# Reading a nanobody interface through its mutants

The target was a halobacterial output domain-containing protein from Halorubraceae.

Target sequence, possibly a single domain of the protein: MTSQRNVGSTAAETTKLQSEGADVVSRVVEAVAEREGMEPTAVEPRLYEVIDPDALSALVEDPPESGLTVGFDYAGYRVVVVADEGLHVEATAEA

Starting nanobody (VHH), numbered sequentially along the chain: QLQLQESGPGLVKPSETLSLTCTVSGGSVSTRGYGWGWIRQPPGKGLEWIGHILQGVMTAYNPSLENRVTISVDTSKNQFSLKLSSVTAADTAVYYCARWRITPGSGFSLDYRGQGTLVTVSS

Nothing here was measured experimentally: all structures and effects on binding were predicted by computation.

## CDR3 and the target helix

The first mutant carried P104R in the binder's CDR3, where the proline had only grazed target A58. It ranked better than the starting design and became the reference, the best design so far, on which subsequent mutations were made. R104 lay against target D54 and formed a salt bridge with it. The long, positively charged side chain probably reached an acidic partner on the helix that proline could not use.

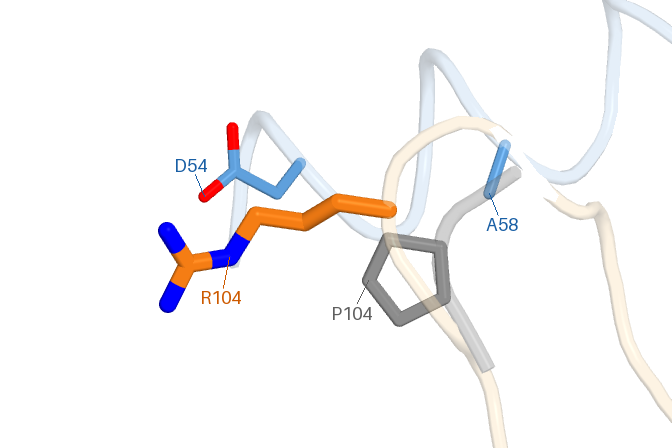
P104R beside target D54 and A58, with the old side chain in gray, the new one in orange and target residues in blue. Only one of the repeated predictions is pictured each time, with dashes for its possible hydrogen bonds; a bond that most other predictions lack is treated as absent in the text.

## CDR2 between the target's helix and strand

M58D changed a CDR2 methionine that had nestled among target I51, A55, L56, V70 and F72. The mutant ranked far worse than the reference, and no reliable binding pose was predicted. Those target residues formed a hydrophobic pocket, so aspartate probably both removed nonpolar packing and brought a charge to a place with little to compensate for it.

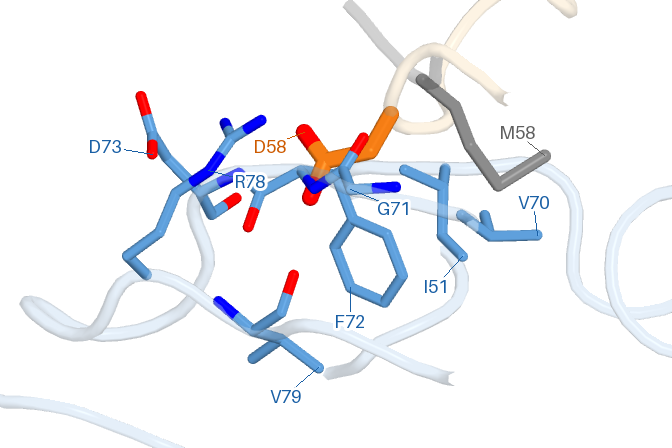
M58D laid onto the reference pose, with target residues including I51, V70 and F72.

The next mutant combined M58F, in the same pocket, with R104P, which removed the arginine paired with target D54. It was far inferior by the score and could not be placed on the target with confidence. Phenylalanine kept the hydrophobic character, but its rigid ring may have fitted poorly. Since the second mutation undid an earlier gain, the loss could not be assigned to the ring alone.

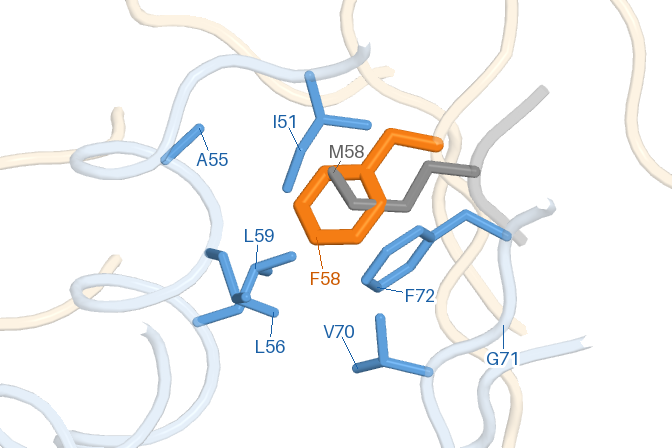
M58F among target I51, A55, L56, L59, V70 and F72.

M58W, on its own, put the largest aromatic side chain where methionine had contacted target I51, L56, F72 and their neighbors. It ranked worse, and its pose was uncertain. Hydrophobicity alone was apparently not enough: an unbranched methionine could bend to follow a pocket that a broad, flat indole probably could not enter.

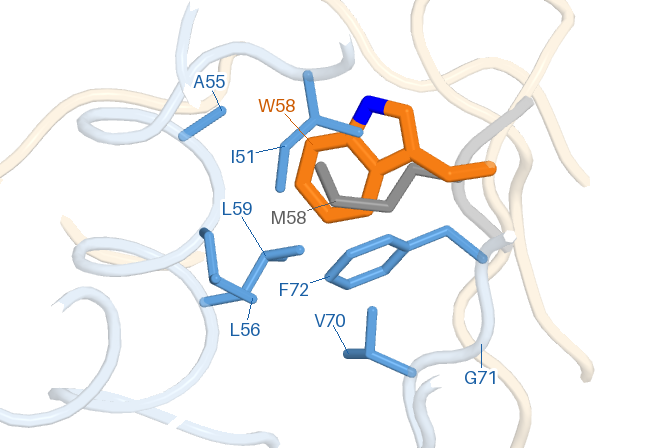
M58W with target I51, A55, L56, V70 and F72 around it.

H52Y and A60Q were made together in CDR2. Binder H52 had lightly touched target L59, while binder A60 had brushed target L59, L68, T69 and V70. The pair ranked far worse, leaving no dependable model of the complex. Both mutations added bulk near a largely nonpolar surface, so crowding was plausible, although this mutant could not show which was responsible.

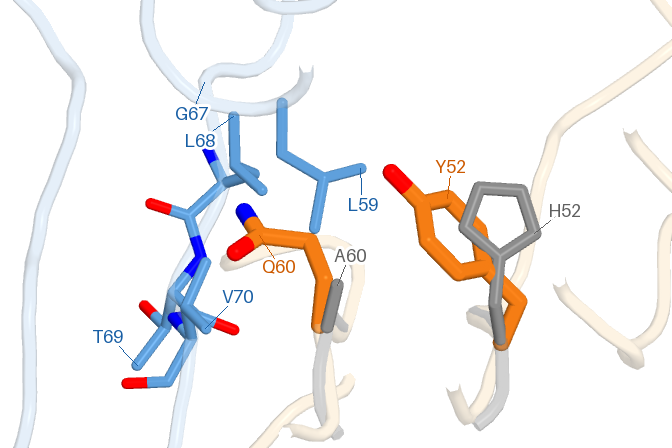
H52Y and A60Q superimposed on the reference pose, near target L59, L68, T69 and V70.

Q55L replaced a CDR2 glutamine that made only faint contact with target I51 and D52 in the reference. By the score it was far inferior, and the prediction settled on no convincing pose. Such light contacts did not explain so large a loss. In the starting design, however, binder Q55 had hydrogen-bonded to the backbone of target D52, suggesting a polar role that leucine could not fill.

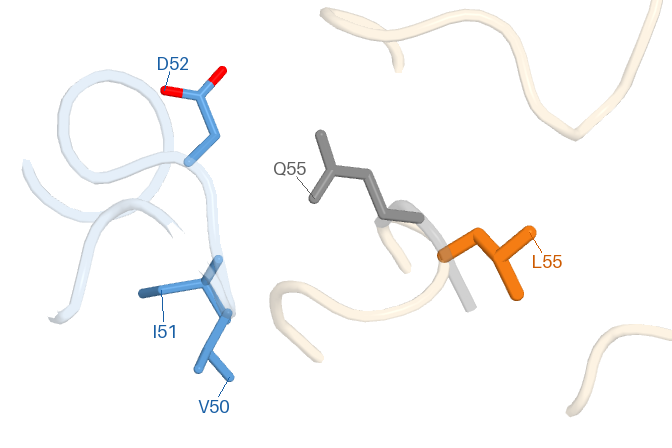
Q55L laid onto the reference pose beside target V50, I51 and D52.

Another mutant paired Q55P, at the same site beside target I51 and D52, with T59I. Binder T59 had made backbone-to-backbone and side-chain hydrogen bonds to the main chain of target G71. This mutant ranked far worse and had no trustworthy pose. Proline may have distorted CDR2, while isoleucine lacked the threonine hydroxyl; either or both could have mattered.

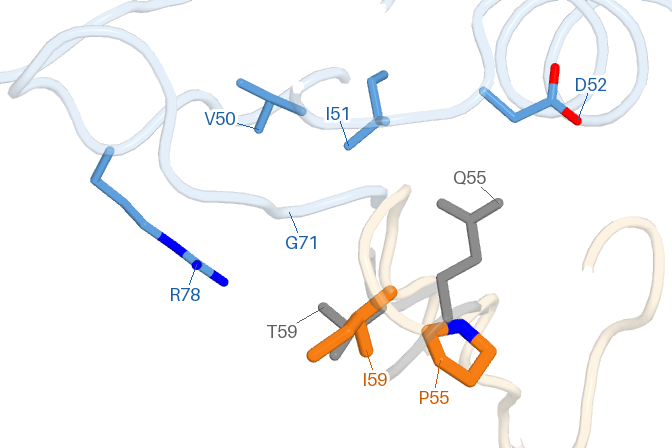
Q55P and T59I on the reference pose, with target V50, I51, D52, G71 and R78.

## CDR3 and CDR2 along the helix and adjoining loop

R104N exchanged the CDR3 arginine that had formed the salt bridge to target D54 for a shorter, neutral residue. The result was inferior by the score. N104 made no lasting contact with the target. Together with the proline comparison, this suggested that the position benefited from arginine's reach, charge or both, and that polarity alone was no substitute.

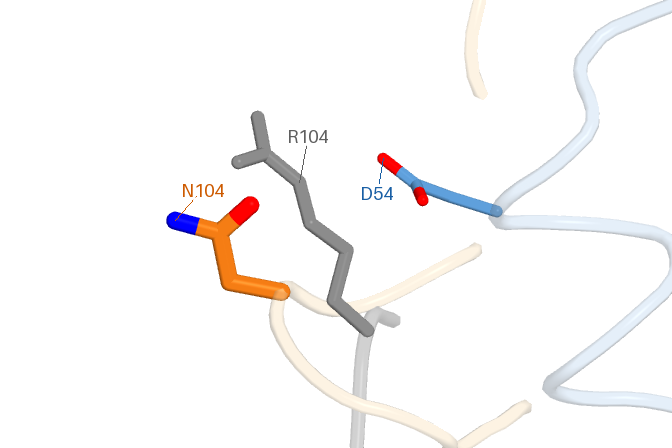
R104N next to target D54.

M58Y and F108I altered both loops at once. Binder M58 had occupied the hydrophobic pocket, and binder F108 had rested against target L59. The combination ranked far worse, with no well-defined placement on the target. Tyrosine fitted the pattern of aromatic rings faring poorly at binder position 58, but the smaller, branched isoleucine in CDR3 might also have contributed.

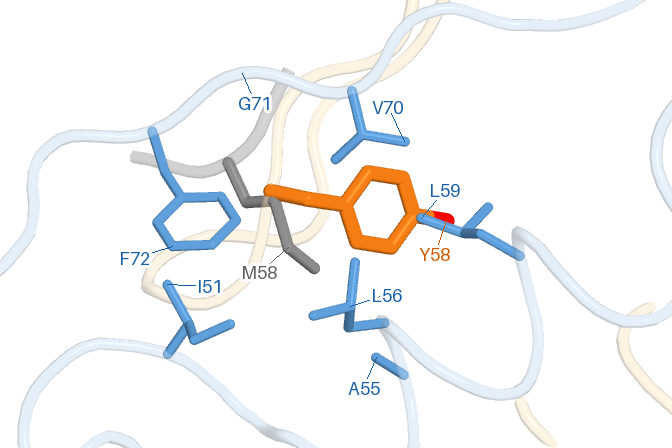
M58Y overlaid on the reference pose, among target I51, A55, L56, V70 and F72.

V57Q lengthened a CDR2 side chain that had only skimmed target V50, I51, G71 and F72. The mutant was superior by the score and became the reference, with R104 retained. Q57 packed against target V50 and I51 and hydrogen-bonded to the V50 backbone. Glutamine probably suited this pocket rim because its methylene groups could meet nonpolar side chains while its amide reached the polar main chain.

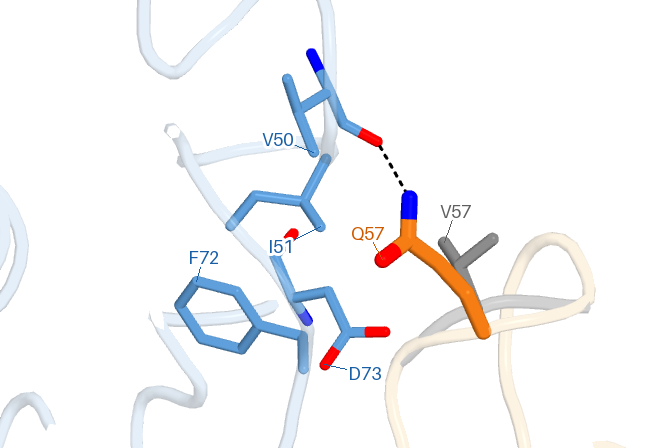
V57Q near target V50, I51, F72 and D73.

T31S and M58L were both conservative mutations. Binder T31, in CDR1, had no persistent target contact, whereas binder M58 still met target I51, A55, L56, V70 and F72. The mutant ranked worse. S31 likewise stayed out of contact, and L58 remained in the pocket, gaining target L59 but losing I51. The altered fit of a branched side chain was the likelier cause, though an indirect effect from CDR1 was not excluded.

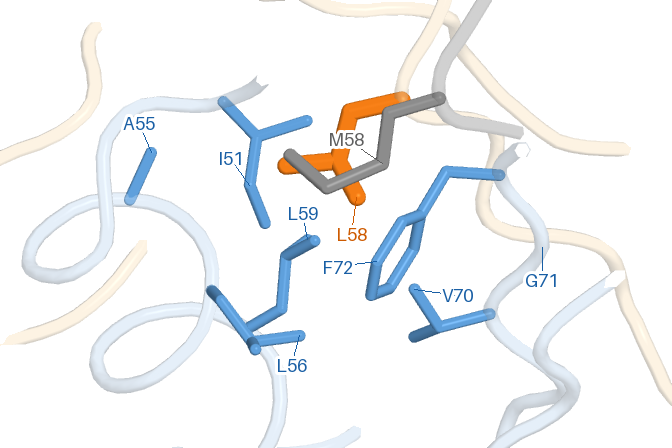
M58L among target I51, A55, L56, L59, V70 and F72.

M58S shortened the pocket residue, and the accompanying Y61L changed a CDR2 residue whose backbone had hydrogen-bonded to that of target T69. This pair was far inferior by the score, and no credible pose emerged. Serine was probably too small and polar to fill the pocket. Leucine could in principle have kept the backbone bond, but its effect was not tested separately.

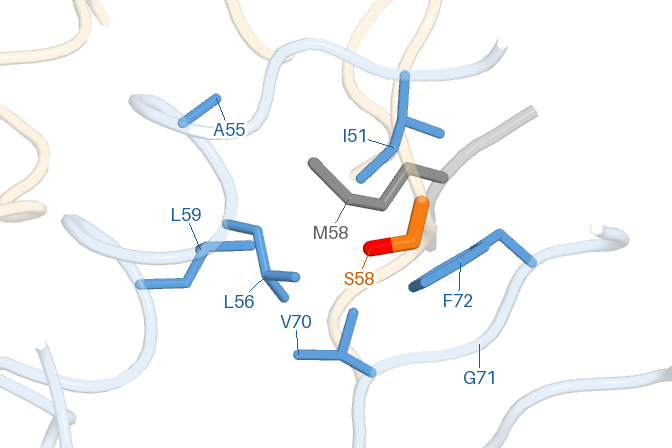
M58S placed on the reference pose, with target I51, A55, L56, V70 and F72.

## Around target L59 and V50

G107P and F108Y changed adjacent CDR3 residues. The glycine had made no stable target contact, and the phenylalanine had leaned on target L59. The mutant ranked better, so both mutations entered the reference.

P107 packed against target A58, L59 and D62. Y108 contacted target L59, P63 and P64 and hydrogen-bonded to the L59 backbone. Binder I102 also gained contact with L59, while binder R104 lost its salt bridge to target D54 and its packing on target E61. A stiffer loop with broader contact may have outweighed those losses, but neither mutation could be credited alone.

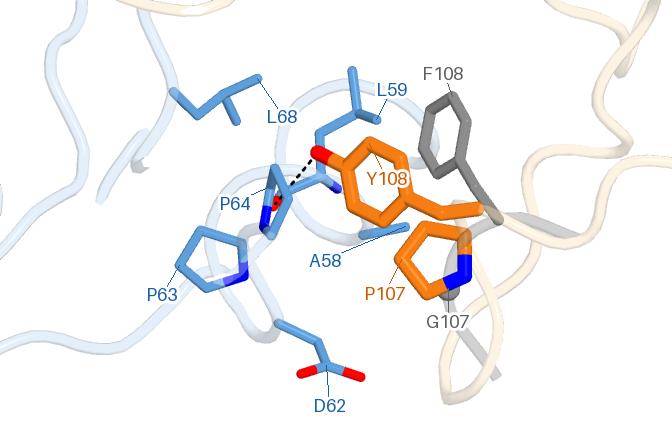
G107P and F108Y beside target A58, L59, D62, P63, P64 and L68.

H52Y was then made alone, at the CDR2 histidine that lay in marginal contact with target L59. It ranked about the same and was not carried forward. Y52 packed against L59, but binder I102 lost its own contact with that residue, so one interaction seemingly replaced another. This tolerance pointed toward A60Q as the main problem in the earlier pair, although the reference had changed since then.

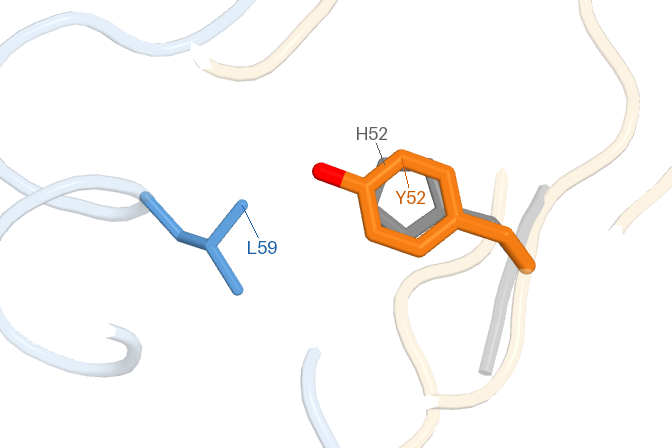
H52Y alongside target L59.

G56W in CDR2 was combined with Y108P in CDR3. Binder G56 had no regular target partner, while binder Y108 had touched target L59, P63 and P64 and bonded to the L59 backbone. The mutant proved superior by the score and took over as the reference.

W56 lay against target V50, whereas P108 only grazed target D62. Binder R104 regained its salt bridge with target D54 and packed on target S57. Meanwhile, binder R32 lost a salt bridge to target D52, and binder P107 lost its packing on target A58 and L59. New hydrophobic contact and a reshaped CDR3 might each have helped; their contributions were not separated.

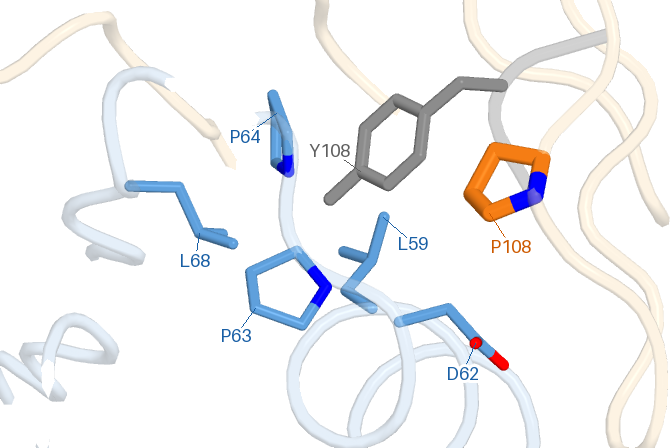
Y108P with target L59, D62, P63, P64 and L68.

T103S removed a methyl group from a CDR3 residue that had just reached target A58. The mutant was roughly equivalent by the score, and the reference kept threonine. S103 made the same slight contact, suggesting that the methyl group contributed little. The salt bridge between binder R32 and target D52 reappeared without a clear benefit.

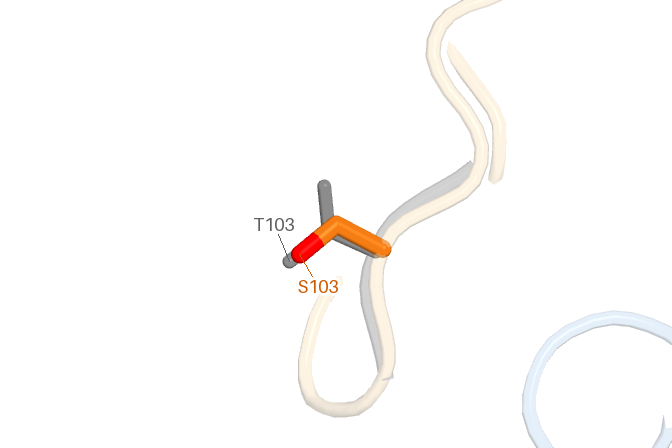
T103S, with no target residue close enough to be drawn.

## CDR2 along the target strand

A60L enlarged the CDR2 alanine that sat in light contact with target L59, L68, T69 and V70. It ranked far worse, and the complex could not be modelled with confidence. Leucine matched the nonpolar surroundings chemically, so size was the likely difficulty, as it may have been for glutamine. A larger side chain here could have pushed the neighboring binder backbone away from the target strand.

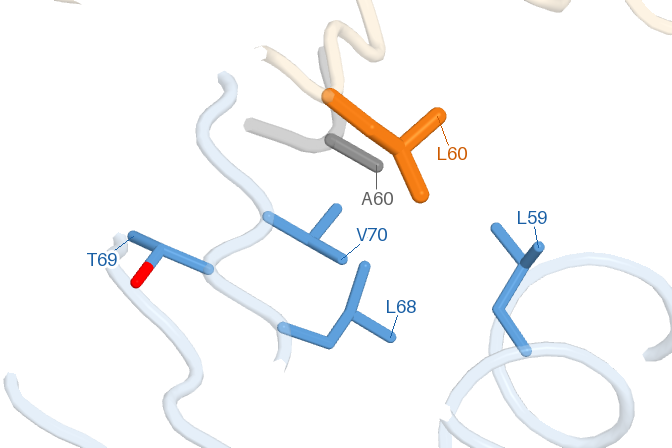
A60L laid onto the reference pose, near target L59, L68, T69 and V70.

W56M and T59M replaced the binder tryptophan resting on target V50 and the threonine hydrogen-bonded to target G71. The mutant was inferior by the score. M56 had no consistent contact, and M59 kept only the backbone-to-backbone bond. Binder Q55 gained a hydrogen bond to the backbone of target D52, and binder Q57 gained packing on target I51. Those gains apparently did not offset losing the tryptophan contact, the threonine hydroxyl or both.

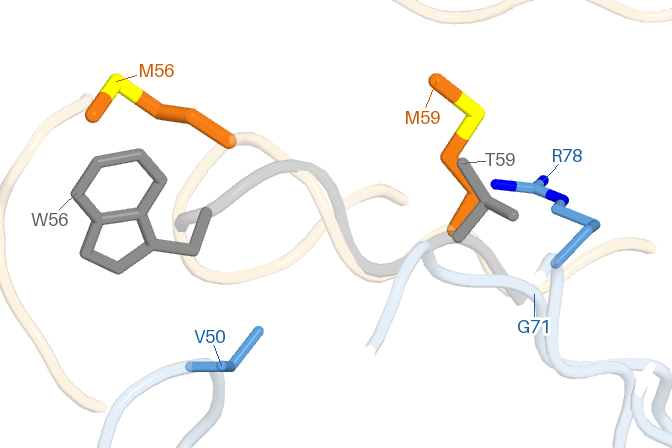
W56M and T59M with target V50, G71 and R78.

## The interface as a whole

The best design overall was the reference produced by G56W and Y108P. It differed from the start by G56W, V57Q, P104R, G107P and F108P, ranked far better, and had a confidently predicted interface.

Its sequence: QLQLQESGPGLVKPSETLSLTCTVSGGSVSTRGYGWGWIRQPPGKGLEWIGHILQWQMTAYNPSLENRVTISVDTSKNQFSLKLSSVTAADTAVYYCARWRITRGSPPSLDYRGQGTLVTVSS

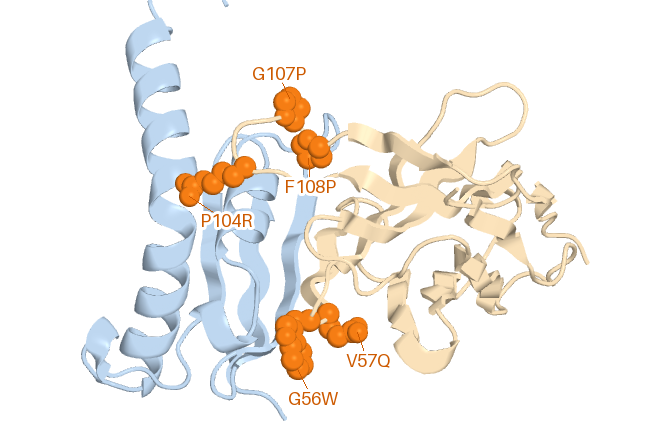
The whole final complex, with the target in pale blue, the binder in pale orange and side chains that differ from the start as orange spheres.

The predictions favored a binder anchored through CDR2, with methionine at position 58 filling the pocket of target I51, A55, L56, V70 and F72. Alongside it, binder T59 and Y61 paired with the backbone of target G71 and T69, and the threonine hydroxyl added a further bond. The framework supported this arrangement through residues that were never varied: W49 against target P64 and L68, P63 against target G67 and L68, and E66 bonded to target T69.

Around that core, the predictions favored a long, positive side chain at binder position 104, where arginine ultimately paired with both target D54 and E61. Hydrophobic binder I102 covered target A55 and L59. Glutamine was preferred to valine at binder position 57, although its initial contacts were not prominent in the final model. Binder W56 against target V50, P107 against target D62, and P108 were supported only as members of paired mutations.

The changes to avoid, by these predictions, were leucine or proline in place of binder Q55, added bulk at binder A60, and probably loss of the T59 hydroxyl, with some of that evidence coming from double mutants. Most consistently, every mutant that replaced binder M58 ranked worse, whether the new side chain was charged, small, branched or aromatic. That pocket appeared to want a flexible, unbranched, hydrophobic side chain.